Scientist: The target is a GrpE protein homolog from asterid plants, possibly just one domain of it. The site spans a helical stretch, some strands and their adjoining loops, and the binder is a nanobody.

The target sequence is MKEKALRSYAEMENVMNRTKREAENSKKFAIQNFVKSLLDVADNMERASSVVKESFSKIDESKDTVGAVPLLKTLLEGVEMTDKQLSEVFKKFGVGKYDPTNEEFDPNKHNAVFQVPDPKKAPGMVAVCLKSGYTLHDRIIRPAEVGVTVAMESTKVD

The starting nanobody is EVQLVESGGGLVQAGESLRLSCAASGSISLAQVVGWYRQPPGKQREGVAAILKDGTATYAESVKGRFAISKANAKNTVYLQMNSLRPEDTAVYYCKVYIFGAAYWGQGTQVTVSS

Colleague: Numbering runs sequentially along each chain, not by an antibody scheme. All structures and binding outcomes here are computational estimates, and none has been measured. Each variant is compared with the baseline, the best design so far.

Scientist: What happens with Ile28Val and Val33Leu in the nanobody's CDR1, plus Ala103Glu in CDR3?

Colleague: The modelled interface deteriorates sharply, with no reliable placement for the nanobody. Of the three original residues, only Val33 makes steady contacts, against the target's Phe114 and Leu130. Leucine may fit poorly there, but the swaps can't be separated.

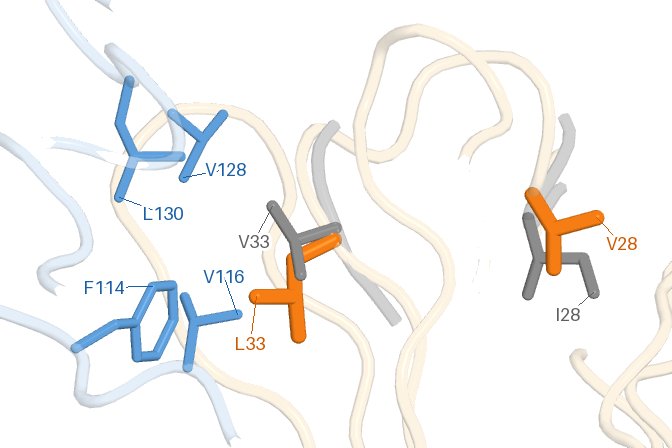
Val33Leu and Ile28Val near the target's Phe114, Val116, Val128 and Leu130, with old side chains gray, new ones orange and target residues blue. In every panel, a dashed line is a polar contact in that particular model; the text counts only contacts that most of the models share.

Scientist: And Gln32Thr, in CDR1?

Colleague: That is expected to reduce affinity. Gln32 lies against the target's Leu130 and hydrogen-bonds to its backbone. The variant's pose is uncertain, but threonine is plausibly too short to make that bond.

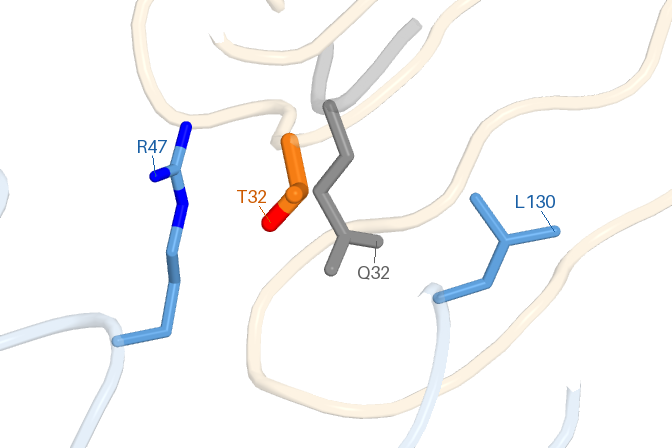
Gln32Thr with the target's Arg47 and Leu130.

Scientist: What about Gly35Leu, at the end of CDR1?

Colleague: It brings a large predicted gain and becomes the baseline. Glycine makes no steady contact, whereas leucine meets the target's Phe114, probably filling space beside the ring. The pose shifts, so the binder's Tyr37 and Lys96 leave Phe114, and Tyr37 loses its bond to the target's Gln115 backbone. In exchange, the binder's Ser29 and Leu30 reach Glu54 on the target's helix, and its Phe100 reaches Ser50.

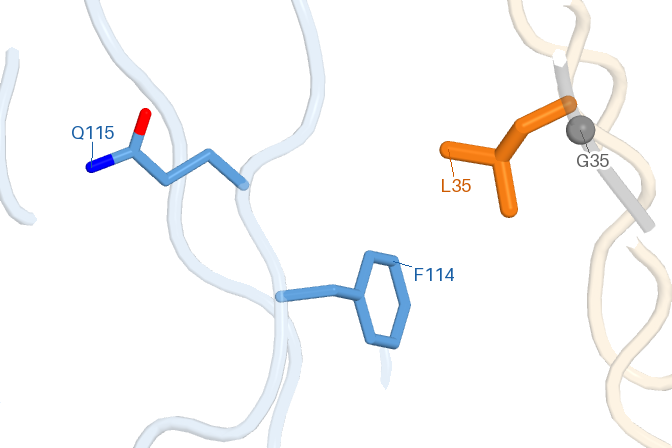
Gly35Leu with the target's Phe114 and Gln115.

Scientist: How does Leu52Tyr in CDR2 fare?

Colleague: Predicted binding is essentially unchanged, so Leu52 stays. Leucine only grazes the target's Ala127 and Val128, while tyrosine rests against both. The added contact brings no evident benefit.

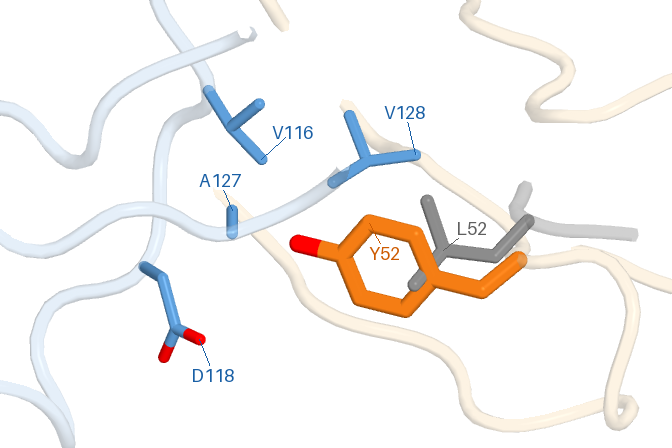
Leu52Tyr with the target's Val116, Asp118, Ala127 and Val128.

Scientist: Leu30Pro, back in CDR1?

Colleague: It is expected to hurt badly. Leu30 sits against the target's Val51 and Glu54, and proline holds neither. The binder's Ser29 also loses its hydrogen bond to Glu54, and Phe100 leaves the target's Ser50. Proline's short, rigid ring may unsettle the loop's fit to the helix.

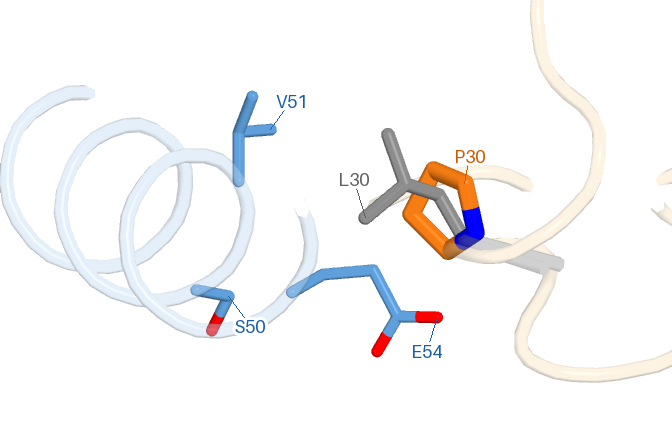
Leu30Pro with the target's Ser50, Val51 and Glu54.

Scientist: Suppose Ser29Gly comes with Tyr98Pro and Gly101Asn in CDR3?

Colleague: The predicted loss is large, and no dependable pose emerges. In the baseline, Ser29 hydrogen-bonds to the target's Glu54 and Lys58, Tyr98 covers its Phe114 and Leu130, and Gly101 skims its Leu130 and Lys131. Losing the aromatic ring is a plausible cause, though no swap is isolated.

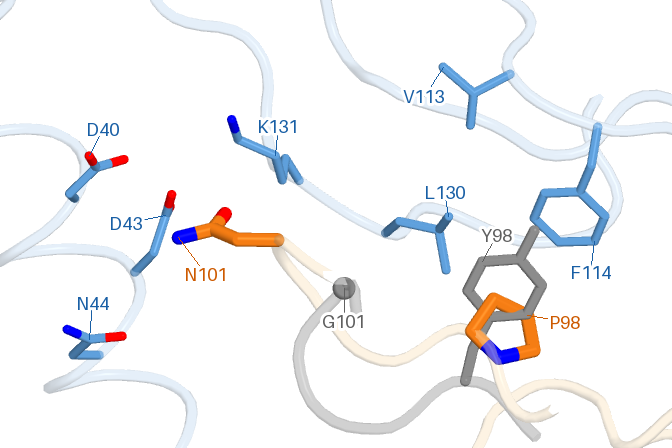
Tyr98Pro and Gly101Asn near the target's Asp43, Phe114, Leu130 and Lys131.

Scientist: What do Leu30Phe, Leu35Gly and Ala103Ser do together?

Colleague: The modelled interface deteriorates greatly. Phe30 keeps the target's Val51 but not Glu54, Gly35 hardly reaches its Phe114, and Ser103 just brushes its Val113. The pose shifts, restoring the binder's Tyr37 contacts while pulling Phe100 off the target's Ser50 and Val51. That resembles an undoing of Gly35Leu, although the other swaps may contribute.

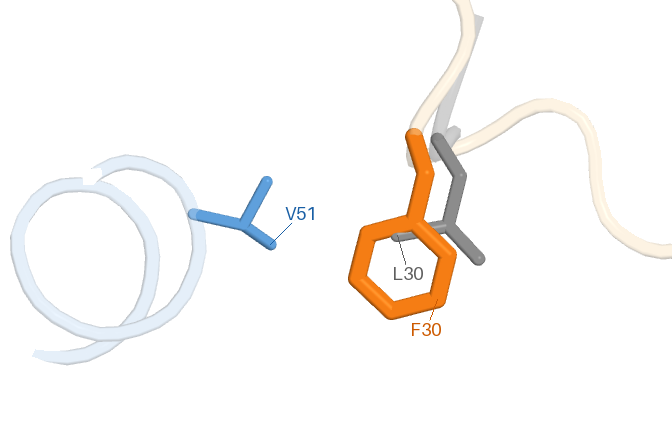
Leu30Phe beside the target's Val51, with the old binder overlaid on the new pose.

Scientist: And Val33Asp by itself?

Colleague: Affinity is expected to fall steeply. In this baseline, Val33 nestles against the target's Phe114 and Val128. The variant can't be placed with confidence, but burying a carboxylate among those nonpolar side chains would likely be costly.

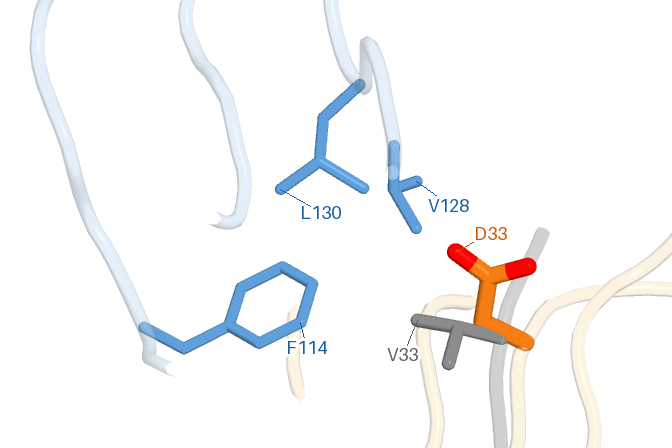
Val33Asp overlaid on the baseline pose, with the target's Phe114, Val128 and Leu130.

Scientist: How about Leu35Phe, Ala50Leu in CDR2, and Gly101Glu?

Colleague: Together they are expected to hurt. Phe35 still touches the target's Phe114, Leu50 presses on its Val116 where alanine hardly did, and Glu101 forms salt bridges with its Arg47 and Lys131. However, the pose moves. The binder's Thr58 loses its bond to the target's Pro117 backbone, and Phe100 leaves the target's Ser50 and Val51. Those losses may outweigh the new contacts.

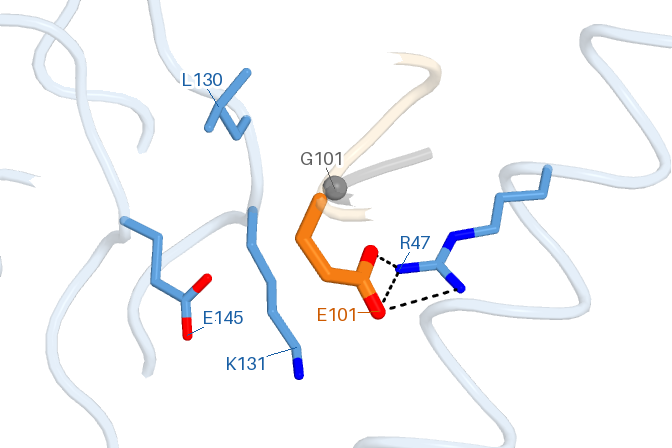
Gly101Glu with the target's Arg47, Leu130, Lys131 and Glu145.

Scientist: What does Gln32Leu give?

Colleague: A large predicted loss, with the binding mode unresolved. Leucine could in principle lie against the target's Leu130, but its side chain cannot hydrogen-bond to that backbone. Taken with threonine, this suggests the position needs both reach and a polar tip.

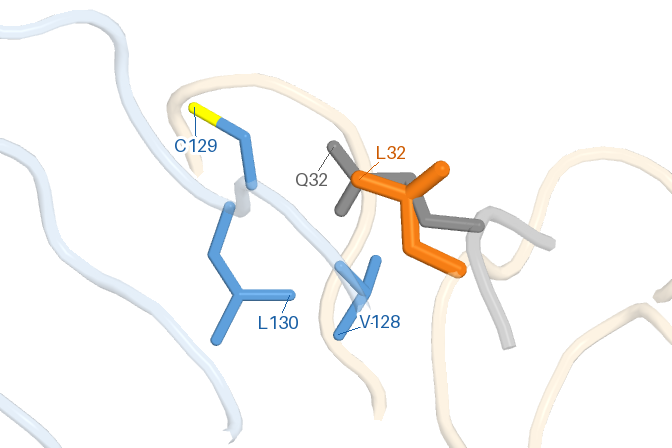
Gln32Leu with the target's Val128, Cys129 and Leu130.

Scientist: And Gly101Tyr?

Colleague: The modelled interface deteriorates markedly. Where glycine only skims the target, tyrosine lies against its Asp43 and Lys131. The binder's Ser27 and Leu30 also gain contacts on the helix, while Phe100 loses the target's Val51. The contacts don't readily explain so large a drop.

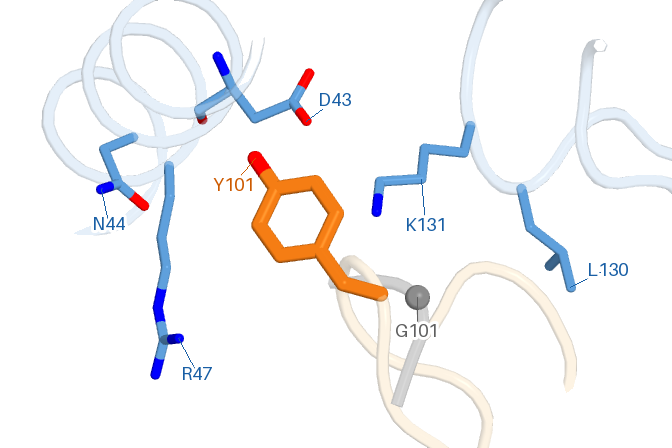
Gly101Tyr with the target's Asp43, Asn44, Arg47, Leu130 and Lys131.

Scientist: What comes of Tyr98Ile?

Colleague: It is expected to reduce affinity greatly, and the pose becomes uncertain. Tyr98 spans the target's Phe114 and Leu130. Isoleucine is hydrophobic too, so the broad, flat ring is probably what suits this surface.

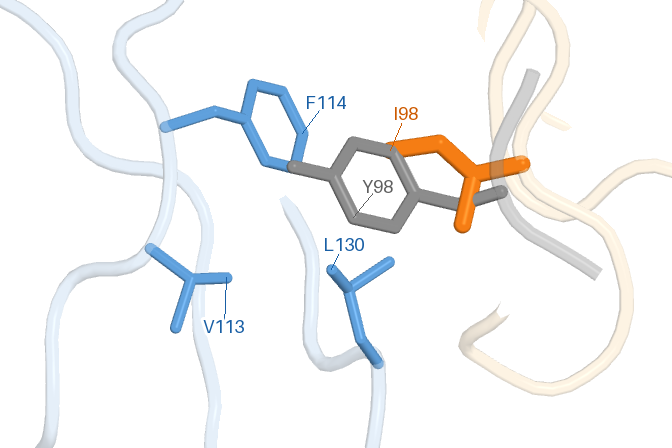
Tyr98Ile with the target's Val113, Phe114 and Leu130.

Scientist: How does Tyr59Trp in CDR2 do?

Colleague: It is expected to enhance affinity and is carried into the baseline. Tyrosine has only glancing contact with the target's Pro117 and Asp118, while Trp59 makes a backbone-to-backbone hydrogen bond with Pro117, as Tyr59 does in the starting design. The indole isn't making that bond, so it may help indirectly by positioning the main chain.

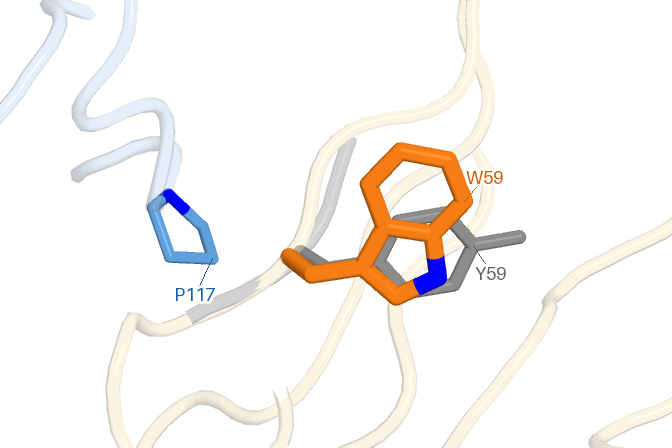
Tyr59Trp with the target's Pro117.

Scientist: Then Trp59Asp, Tyr98Pro and Phe100Asn together?

Colleague: The predicted loss is severe, leaving no trustworthy pose. Three aromatics go at once: Trp59 beside the target's Pro117, Tyr98 on its Phe114 and Leu130, and Phe100 on its Arg47, Ser50 and Val51. The smaller replacements presumably cover less surface, but their shares of the loss are unknown.

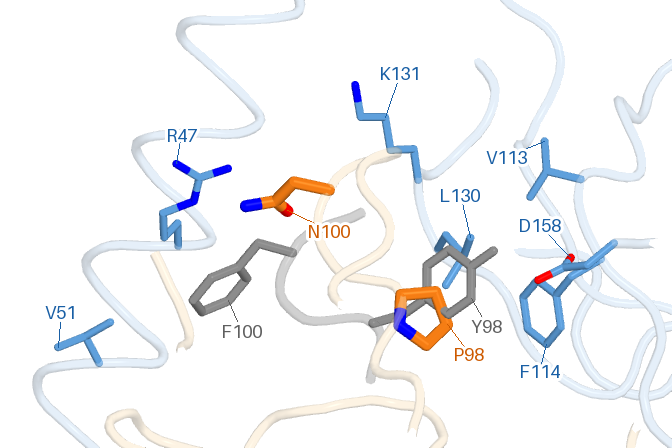
Phe100Asn and Tyr98Pro overlaid on the baseline pose, near the target's Arg47, Val51, Phe114 and Leu130.

Scientist: What about Gly101Lys?

Colleague: That is expected to hurt considerably, and the model settles on no clear pose. Gly101 sits lightly by the target's Leu130 and Lys131. Charge repulsion is possible, but every variant with a side chain here fares worse, whatever its charge. The loop may need glycine's small size or flexibility.

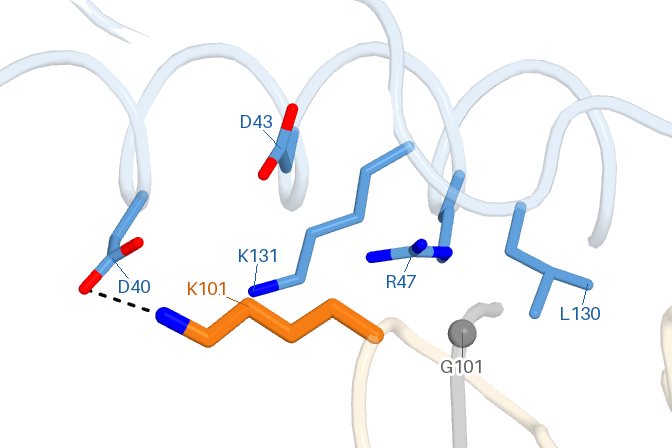
Gly101Lys with the target's Asp40, Asp43, Arg47, Leu130 and Lys131.

Scientist: And Val33Met?

Colleague: The modelled interface deteriorates drastically, with no convincing placement. Methionine is nonpolar like the valine that contacts the target's Phe114 and Val128, but longer and more flexible. Shape seems to matter here as well as hydrophobicity.

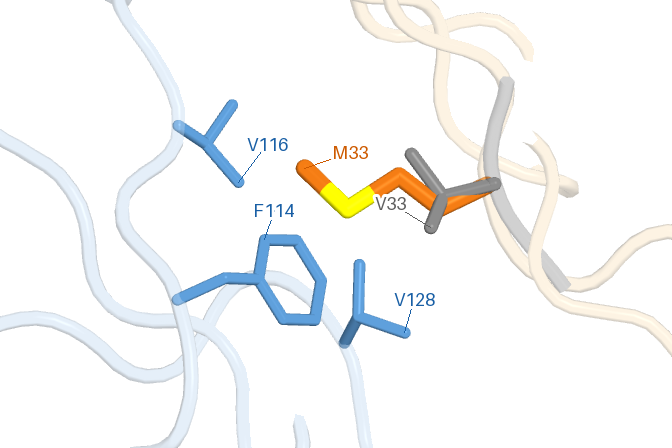
Val33Met overlaid on the baseline pose, with the target's Phe114, Val116 and Val128.

Scientist: What happens with Ser29Ala, Val33Ile and, in CDR3, Ala102Glu?

Colleague: The modelled interface improves, and all three join the baseline. Ala29 gives up serine's hydrogen bond to the target's Glu54, and position 102 makes no steady contact before or after. Ile33 keeps the target's Phe114 and Val128 and adds Val116. Unlike leucine, aspartate or methionine, isoleucine shares valine's branching next to the backbone, which may preserve the fit. Still, no single swap can take the credit.

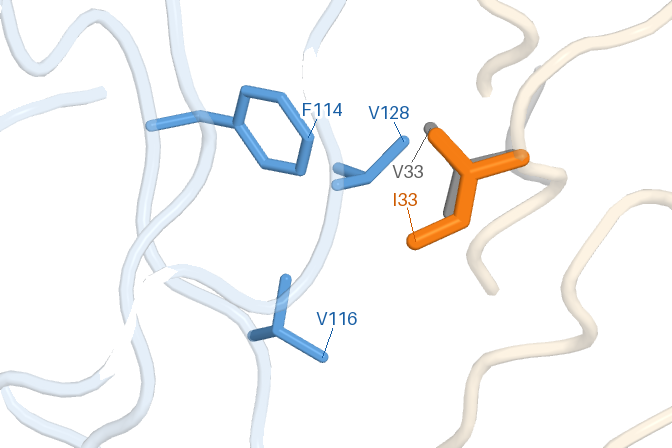
Val33Ile with the target's Phe114, Val116 and Val128.

Scientist: And Phe100Gln?

Colleague: A large loss is predicted. Phenylalanine lies across the target's Arg47, Ser50 and Val51, whereas glutamine retains only Arg47. A polar amide is probably a poor substitute for a ring covering that face of the helix.

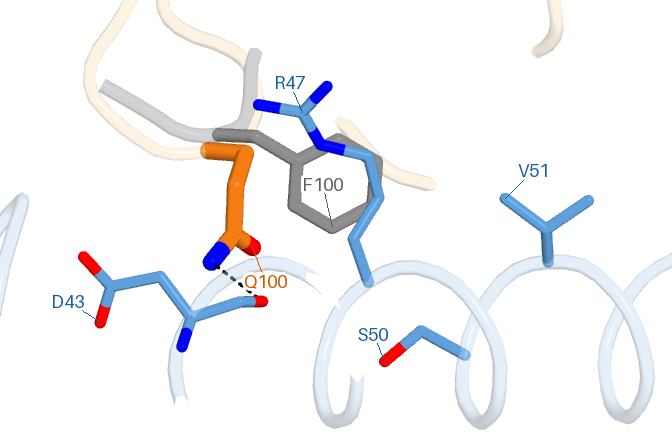
Phe100Gln with the target's Asp43, Arg47, Ser50 and Val51.

Scientist: Which design comes out best overall?

Colleague: The one carrying Ser29Ala, Val33Ile, Gly35Leu, Tyr59Trp and Ala102Glu. Its interface is confidently modelled, with a large predicted gain over the start.

Its sequence is EVQLVESGGGLVQAGESLRLSCAASGSIALAQIVLWYRQPPGKQREGVAAILKDGTATWAESVKGRFAISKANAKNTVYLQMNSLRPEDTAVYYCKVYIFGEAYWGQGTQVTVSS

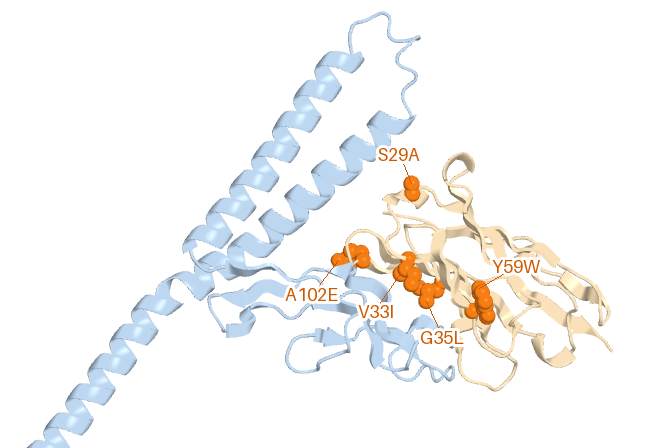
The whole final complex, with the target pale blue, the binder pale orange and side chains that differ from the start as orange spheres.

Scientist: So what does this target want from a binder?

Colleague: The predictions favor close nonpolar cover of the target's Phe114, Val116, Val128 and Leu130. The binder supplies it with leucine at 35, valine or isoleucine at 33, and an aromatic ring at 98. Against the target's helix, they favor the binder's Leu30 and Phe100, with Ser27 hydrogen-bonding to the target's Glu54. They also favor bonds to the target's backbone, from Gln32 to Leu130 and from Thr58 and the main chain of Trp59 to Pro117.

On the binder, they argue against proline at 30, a short or nonpolar residue at 32, a charged or long, flexible one at 33, losing the rings at 98 or 100, and replacing Gly101. Extra contacts, even salt bridges, bring no predicted benefit in the variants that loosen Phe100's hold on the helix.